# Fitting a nanobody to a PCP reductase family protein

How do you cover a greasy patch that has charged residues beside it? This site on a PCP reductase family protein presents phenylalanines, prolines and methionines, mostly on helices, alongside aspartates and arginines. A binder has to bury the nonpolar surface without stranding polar groups.

Target sequence: MTDSPKVNADFPWDSDAAAKFQEMLRRMPVFARPMAERPVARKAEQLAVAGGQSAVSVRYLIDAFFEVTPFGFHGPMMTDMEAVGLDYRSFGHPRDYTRG

Starting nanobody: DVQLVESGGGLVQPGGSLRLSCAYSGSISSYTVMDWYRQAPGKERELVAGIWRYEDEYADSTNYADSVKGRFTISRDSAKNTVYLQMNSLKPEDTAVYYCNAAAWAADGFYRYWGQGTQVTVSS

Modelled complex:
Amino acid sequence: MTDSPKVNADFPWDSDAAAKFQEMLRRMPVFARPMAERPVARKAEQLAVAGGQSAVSVRYLIDAFFEVTPFGFHGPMMTDMEAVGLDYRSFGHPRDYTRG
Amino acid sequence: DVQLVESGGGLVQPGGSLRLSCAYSGSISSYTVMDWYRQAPGKERELVAGIWRYEDEYADSTNYADSVKGRFTISRDSAKNTVYLQMNSLKPEDTAVYYCNAAAWAADGFYRYWGQGTQVTVSS
Repeated sequence: MTDSPKVNADFPWDSDAAAKFQEMLRRMPVFARPMAERPVARKAEQLAVAGGQSAVSVRYLIDAFFEVTPFGFHGPMMTDMEAVGLDYRSFGHPRDYTRG
Repeated sequence: DVQLVESGGGLVQPGGSLRLSCAYSGSISSYTVMDWYRQAPGKERELVAGIWRYEDEYADSTNYADSVKGRFTISRDSAKNTVYLQMNSLKPEDTAVYYCNAAAWAADGFYRYWGQGTQVTVSS
């Protein structure tokens, strides 16, 4: 299925992953959006390809956000994920984070 | 430049309570996340609680580590430039040095500031 909304014109996204990505960006301050949009999208596509996938699913979007987001903003990121329905815990990201 | 000073740590019995304070000074942007972290001996520093305010909201948003949810409450008094961590139902595993942290996202970059820490010991 290649009809997902595109963050990158060359690689497809599942429609729900693309929609939730846009919801996440909308919750960010306007000045911060350019610093997140392309790096998160690029990382999500890289992770999907490495996983042998033909499209970005919500799993890879979530993993990309955790990898790219500056550590001090993981709190708001996780709160925003909960608000938009990205169930990061189901993909191995516990709230009891100890990485410092 | 932001400077952070924690206070309120101490020795407490299991089941007891403490209130930590983090006084901050200097320029803090309206989009700044204030966090409490803790580090127990031999362990990595871990996030405990955070507080921030979205651009279009009047109320603060908060989050908590699962291990402290329901027992700890983070709050802020902007008139006093102070963030608090109310710690109730304390357990021996809460023993750690507690650090205040400010993370600021500005147009010219991302900045983090740390306090010196305050010791909390829950003895049983």

Every structure and outcome here is computed, and none has been confirmed by experiment. Numbering runs sequentially along each chain rather than following an antibody scheme. Each design is built on the running best and compared with it, and its swaps carry forward only if it takes over.

## Valine 33 to proline

The predicted change in binding for valine 33 to proline is a large decrease. Val33, in the binder's CDR1 loop, rests against target Phe73 and Pro76, while the variant has no reliable pose. Proline removes a backbone NH and restricts the chain, which may distort this spot.

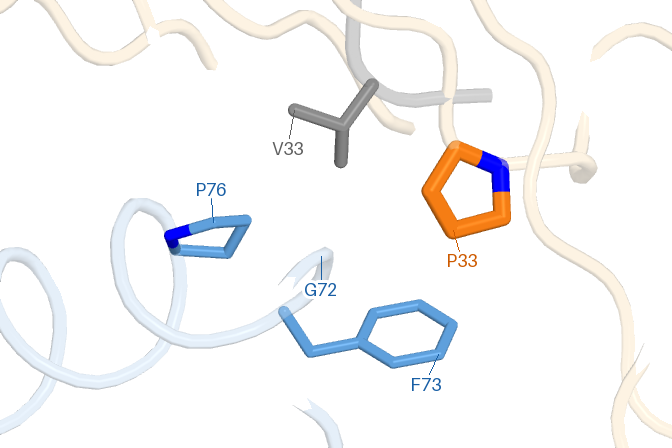
Valine 33 to proline near target Gly72, Phe73 and Pro76, with the old side chain gray, the new one orange and target residues blue. Throughout, dashed lines are the polar contacts of just the one model drawn; the text goes by what most predictions agree on, which may be fewer bonds.

## Tyrosine 31 to leucine

According to the prediction, tyrosine 31 to leucine makes the binder worse at holding the target. This CDR1 tyrosine lies against target Pro29 and Phe73. The variant cannot be placed confidently, but the result suggests that hydrophobicity alone does not replace the ring.

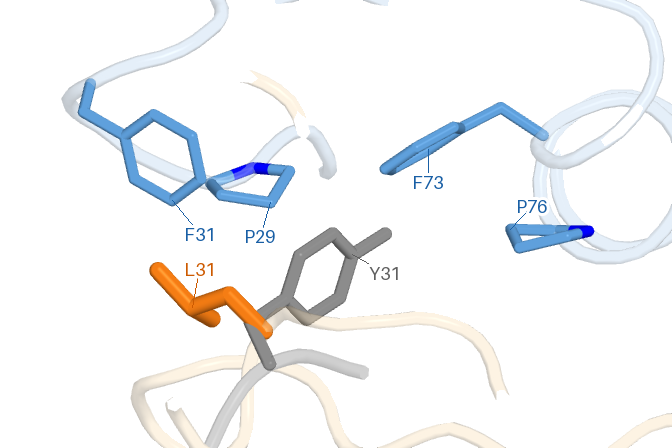
Tyrosine 31 to leucine, with target Pro29, Phe31, Phe73 and Pro76.

## Tyrosine 31 to alanine

For tyrosine 31 to alanine, the computed call is worse. No dependable pose emerges, and a methyl group probably cannot span target Pro29 and Phe73 as tyrosine does.

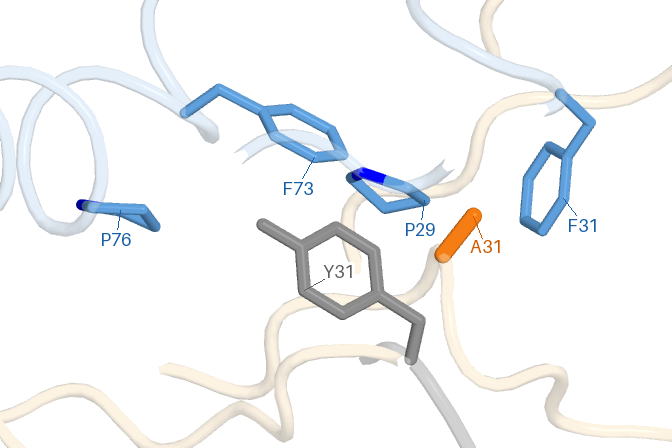
Tyrosine 31 to alanine, with target Pro29, Phe31, Phe73 and Pro76.

## Valine 33 to serine, glutamate 55 to isoleucine, arginine 112 to isoleucine

What these swaps produce is weaker predicted binding. Binder Glu55 (CDR2) only grazes target Pro29 and Val30, as binder Arg112 (CDR3) does target Phe71 and Gly72. Losing valine's nonpolar contact with target Phe73 and Pro76 is a plausible cost, but the pose is uncertain and no swap is isolated.

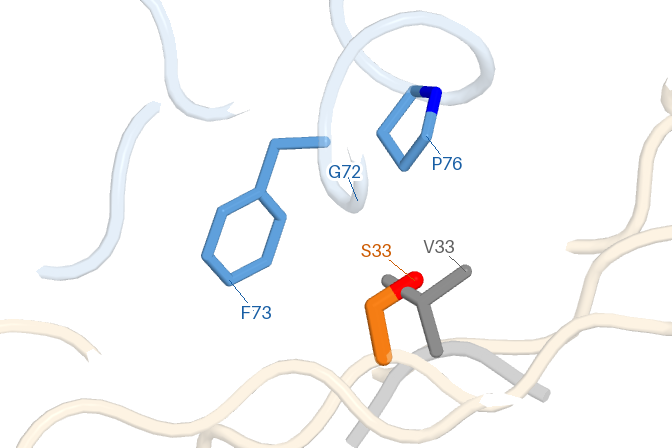
Valine 33 to serine beside target Gly72, Phe73 and Pro76.

## Tyrosine 31 to aspartate, aspartate 35 to glutamate, phenylalanine 110 to leucine

Modelled binding falls steeply with this trio. It removes binder Tyr31 from target Pro29 and Phe73, and binder Phe110 (CDR3) from target Pro70 and Phe73. Binder Asp35 (CDR1) only skims target Gly72. Stripping rings from around Phe73 may hurt, though there is no trustworthy pose to check.

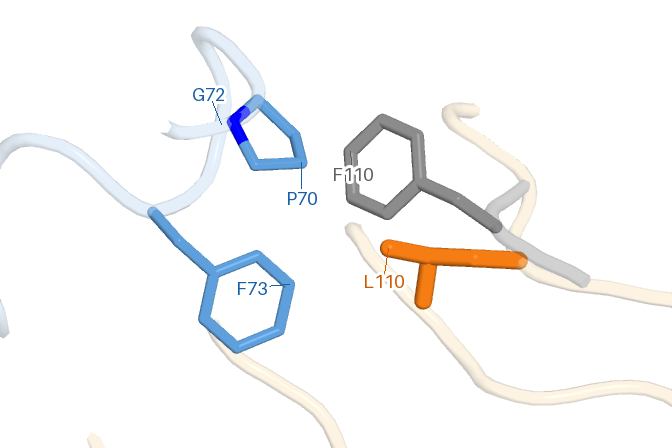
Phenylalanine 110 to leucine, overlaid on the earlier pose, with target Pro70, Gly72 and Phe73.

## Valine 33 to leucine

Valine 33 to leucine is predicted to make the binder worse at gripping the target. Its placement is unresolved. Both residues are nonpolar, so the space against target Phe73 and Pro76 seems to suit valine's shorter, beta-branched shape.

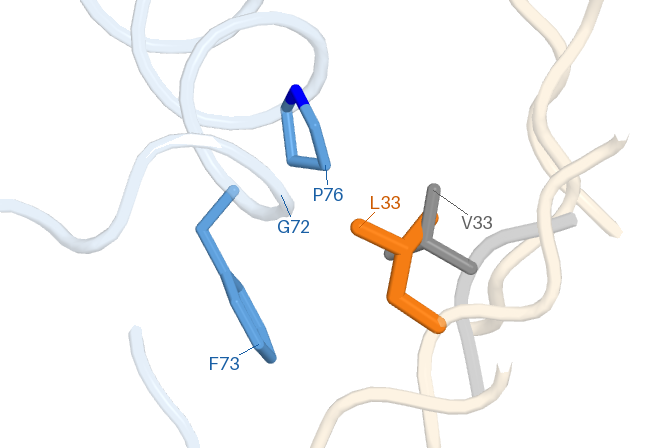
Valine 33 to leucine beside target Gly72, Phe73 and Pro76.

## Alanine 104 to valine

The computed verdict on alanine 104 to valine is better, making this the running best. Either CDR3 residue just brushes target Phe73, so direct contact does not explain the gain. Binder Glu55 gains a hydrogen bond to the backbone of target Val30, perhaps reflecting a shift in how the loops sit.

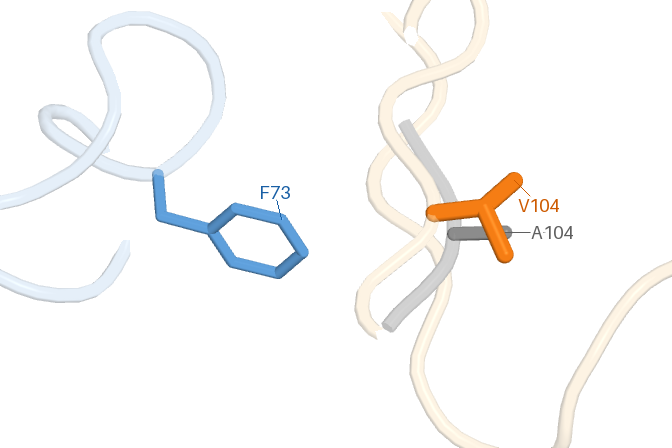
Alanine 104 to valine near target Phe73.

## Phenylalanine 110 to tryptophan

What phenylalanine 110 to tryptophan yields is weaker modelled binding. In the running best, phenylalanine leans on target Pro70. Tryptophan reaches Phe73 too, but binder Tyr64 loses its backbone hydrogen bond to target Arg95. The larger ring may nudge the binder out of position.

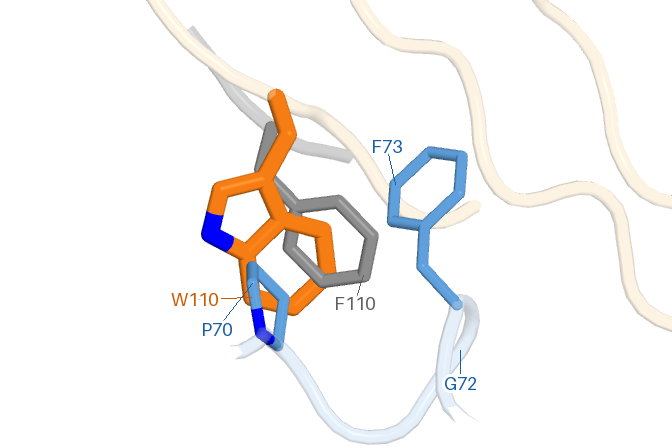
Phenylalanine 110 to tryptophan, with target Pro70, Gly72 and Phe73.

## Alanine 103 to valine

The expected change for alanine 103 to valine is a large drop in binding. This CDR3 alanine sits against target Gly72 and Phe73, and the variant finds no convincing pose. Glycine allows a close approach, probably leaving no room for extra methyl groups.

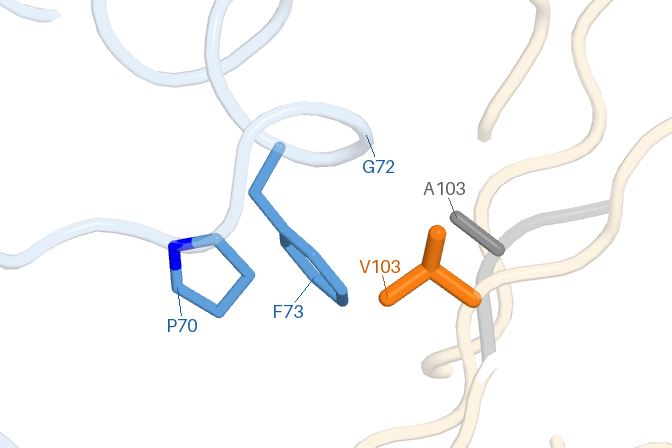
Alanine 103 to valine, with target Pro70, Gly72 and Phe73.

## Tyrosine 58 to serine, tryptophan 105 to leucine, arginine 112 to aspartate

According to the prediction, these swaps make the binder better at holding the target, and all join the running best. In CDR3, Trp105 contacts target Met28, Ala32 and Phe73, whereas leucine meets Phe31, Met35 and Phe73. Binder position 112 gives up its contacts with target Gly72 and Gly100, and position 58 (CDR2) has no lasting contact either way. Binder Arg45 gains a backbone-to-backbone hydrogen bond with target Arg99. No single swap can take the credit.

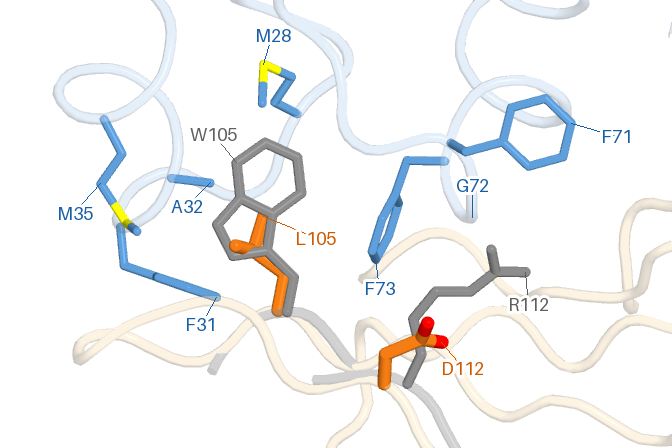
Tryptophan 105 to leucine and arginine 112 to aspartate, with target Met28, Phe31, Ala32, Met35 and Phe71 through Phe73.

## Tryptophan 52 to glycine

For tryptophan 52 to glycine, the computed call is far worse. This CDR2 ring covers target Gly75, Pro76 and Thr79, and without it the binder has no settled placement. Glycine likely leaves a gap and loosens the backbone.

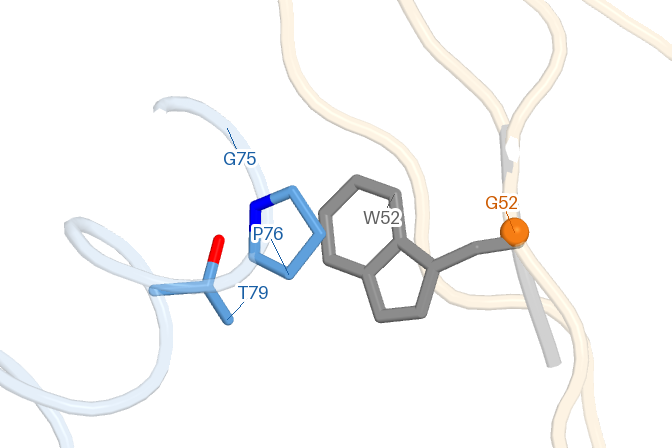
Tryptophan 52 to glycine, overlaid on the earlier pose, with target Gly75, Pro76 and Thr79.

## Tyrosine 54 to aspartate

Tyrosine 54 to aspartate produces weaker predicted binding. The CDR2 tyrosine rests on target Asp80 and hydrogen bonds to it. Aspartate instead puts one negative charge near another, presumably trading attraction for repulsion.

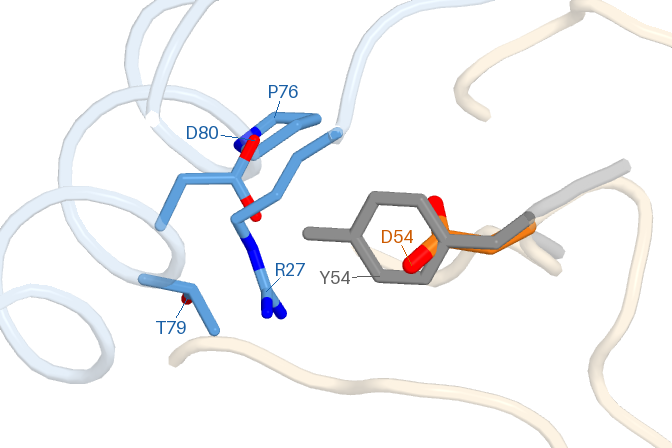
Tyrosine 54 to aspartate, with target Arg27, Pro76, Thr79 and Asp80.

## Aspartate 35 to valine, tyrosine 54 to leucine, alanine 106 to leucine

Computed binding decreases sharply with this combination. Beforehand, binder Asp35 hardly reaches target Gly72, and binder Ala106 (CDR3) grazes target Phe31 and Met35. Leucine cannot supply tyrosine's hydrogen bond to target Asp80, but with several swaps and an unreliable pose, the cause stays open.

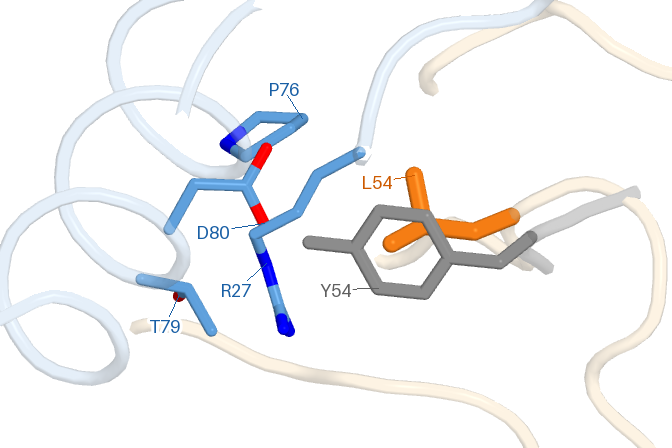
Tyrosine 54 to leucine, with target Arg27, Pro76, Thr79 and Asp80.

## Leucine 105 to tyrosine, alanine 107 to lysine, phenylalanine 110 to methionine

The prediction has these CDR3 swaps improving the binder's hold, so this becomes the running best. Tyrosine keeps leucine's contacts and adds target Met28, Pro29 and Ala32. Flexible methionine keeps target Pro70 and Phe73 and adds Met28 and Met35. Lysine only brushes target Met35, where alanine brushes Phe31 as well.

Elsewhere, binder Asp35 settles against target Gly72, and binder Tyr54 and Asn63 gain hydrogen bonds to target Arg27 and Thr79, respectively. Binder Lys69 escapes the like charge of target Arg95, though binder Tyr31 leaves target Phe73 and binder Arg45 loses its backbone bond. Fuller nonpolar coverage may explain the gain, but the swaps cannot be separated.

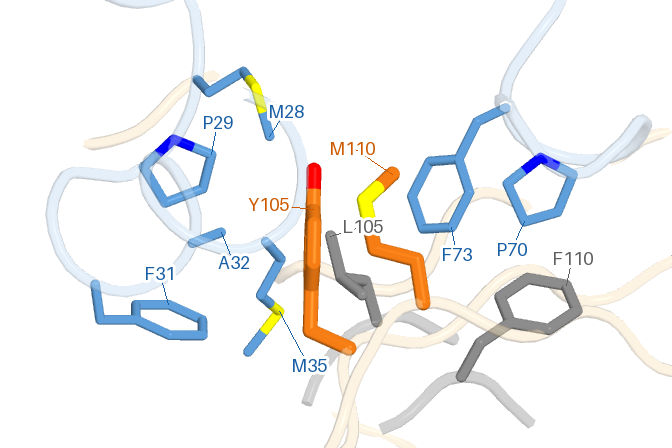
Leucine 105 to tyrosine and phenylalanine 110 to methionine, with target Met28, Pro29, Phe31, Ala32, Met35, Pro70 and Phe73.

## Tyrosine 31 to tryptophan, tyrosine 54 to isoleucine, alanine 106 to proline

The modelled verdict on this set is far worse. Binder Tyr31, now against target Pro29 and Phe31, gives way to a bulkier ring. Isoleucine cannot hydrogen bond to target Arg27 and Asp80, and proline may strain CDR3 where alanine skims target Met35. Any of these could contribute, and the pose is too doubtful to help.

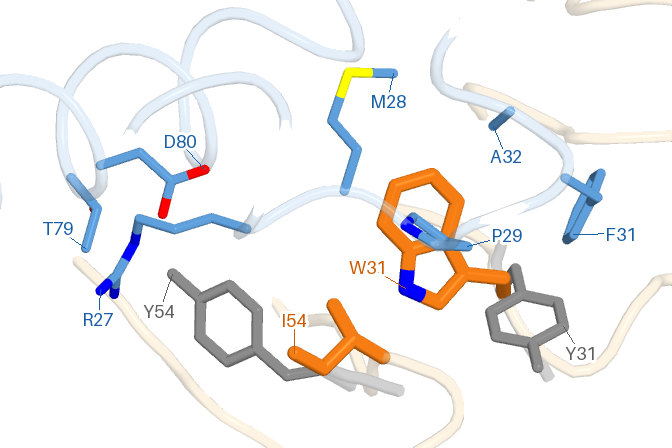
Tyrosine 54 to isoleucine and tyrosine 31 to tryptophan, overlaid on the earlier pose, near target Arg27, Pro29, Phe31 and Asp80.

## Valine 33 to serine, tryptophan 52 to serine, tyrosine 54 to leucine

What these swaps produce is much weaker predicted binding, in a different pose. Both serines hydrogen bond to the backbone of target Gly72 and contact Gly72 and Phe73, while leucine meets target Phe73 and Pro76. These contacts apparently cannot repay the loss of tryptophan's cover over target Gly75, Pro76 and Thr79 and tyrosine's bonds to Arg27 and Asp80.

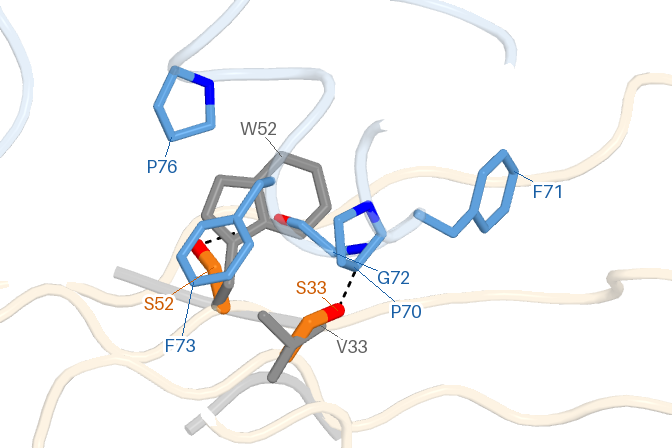
Valine 33 to serine and tryptophan 52 to serine, with the old binder overlaid on the new pose, near target Pro70 through Phe73 and Pro76.

## The best design and what this target wants

The overall best carries Ser58, Val104, Tyr105, Lys107, Met110 and Asp112. It has a confidently modelled interface and is predicted to bind far better than the start.

Final sequence: DVQLVESGGGLVQPGGSLRLSCAYSGSISSYTVMDWYRQAPGKERELVAGIWRYEDESADSTNYADSVKGRFTISRDSAKNTVYLQMNSLKPEDTAVYYCNAAVYAKDGMYDYWGQGTQVTVSS

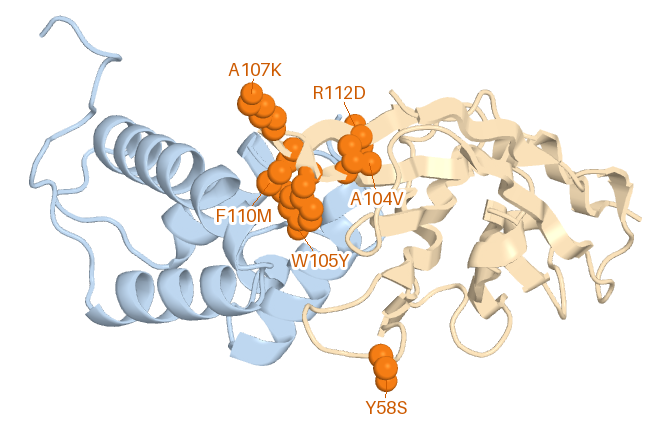
The final complex, with the target pale blue, the binder pale orange and side chains that differ from the start as orange spheres.

The predictions favor surrounding target Phe73 with well-sized side chains: compact Val33 and Ala103 up close, with Tyr105 and Met110 extending to target Met28 and Met35. They also favor binder Val104, though it makes little contact. Binder Asp112 ends up hydrogen bonded to the backbone of target Phe71 and Gly72, but like Tyr105 and Met110, it is supported only as part of a group.

Around that center, the favored binder keeps Tyr31 against target Pro29, broad Trp52 over target Gly75, Pro76 and Thr79, and hydrogen-bonding Tyr54 at target Arg27 and Asp80. The predictions argue against extra bulk at binder positions 33 and 103, proline at 33, tryptophan at 110, removing the rings at 31 or 52, and a negative charge facing target Asp80.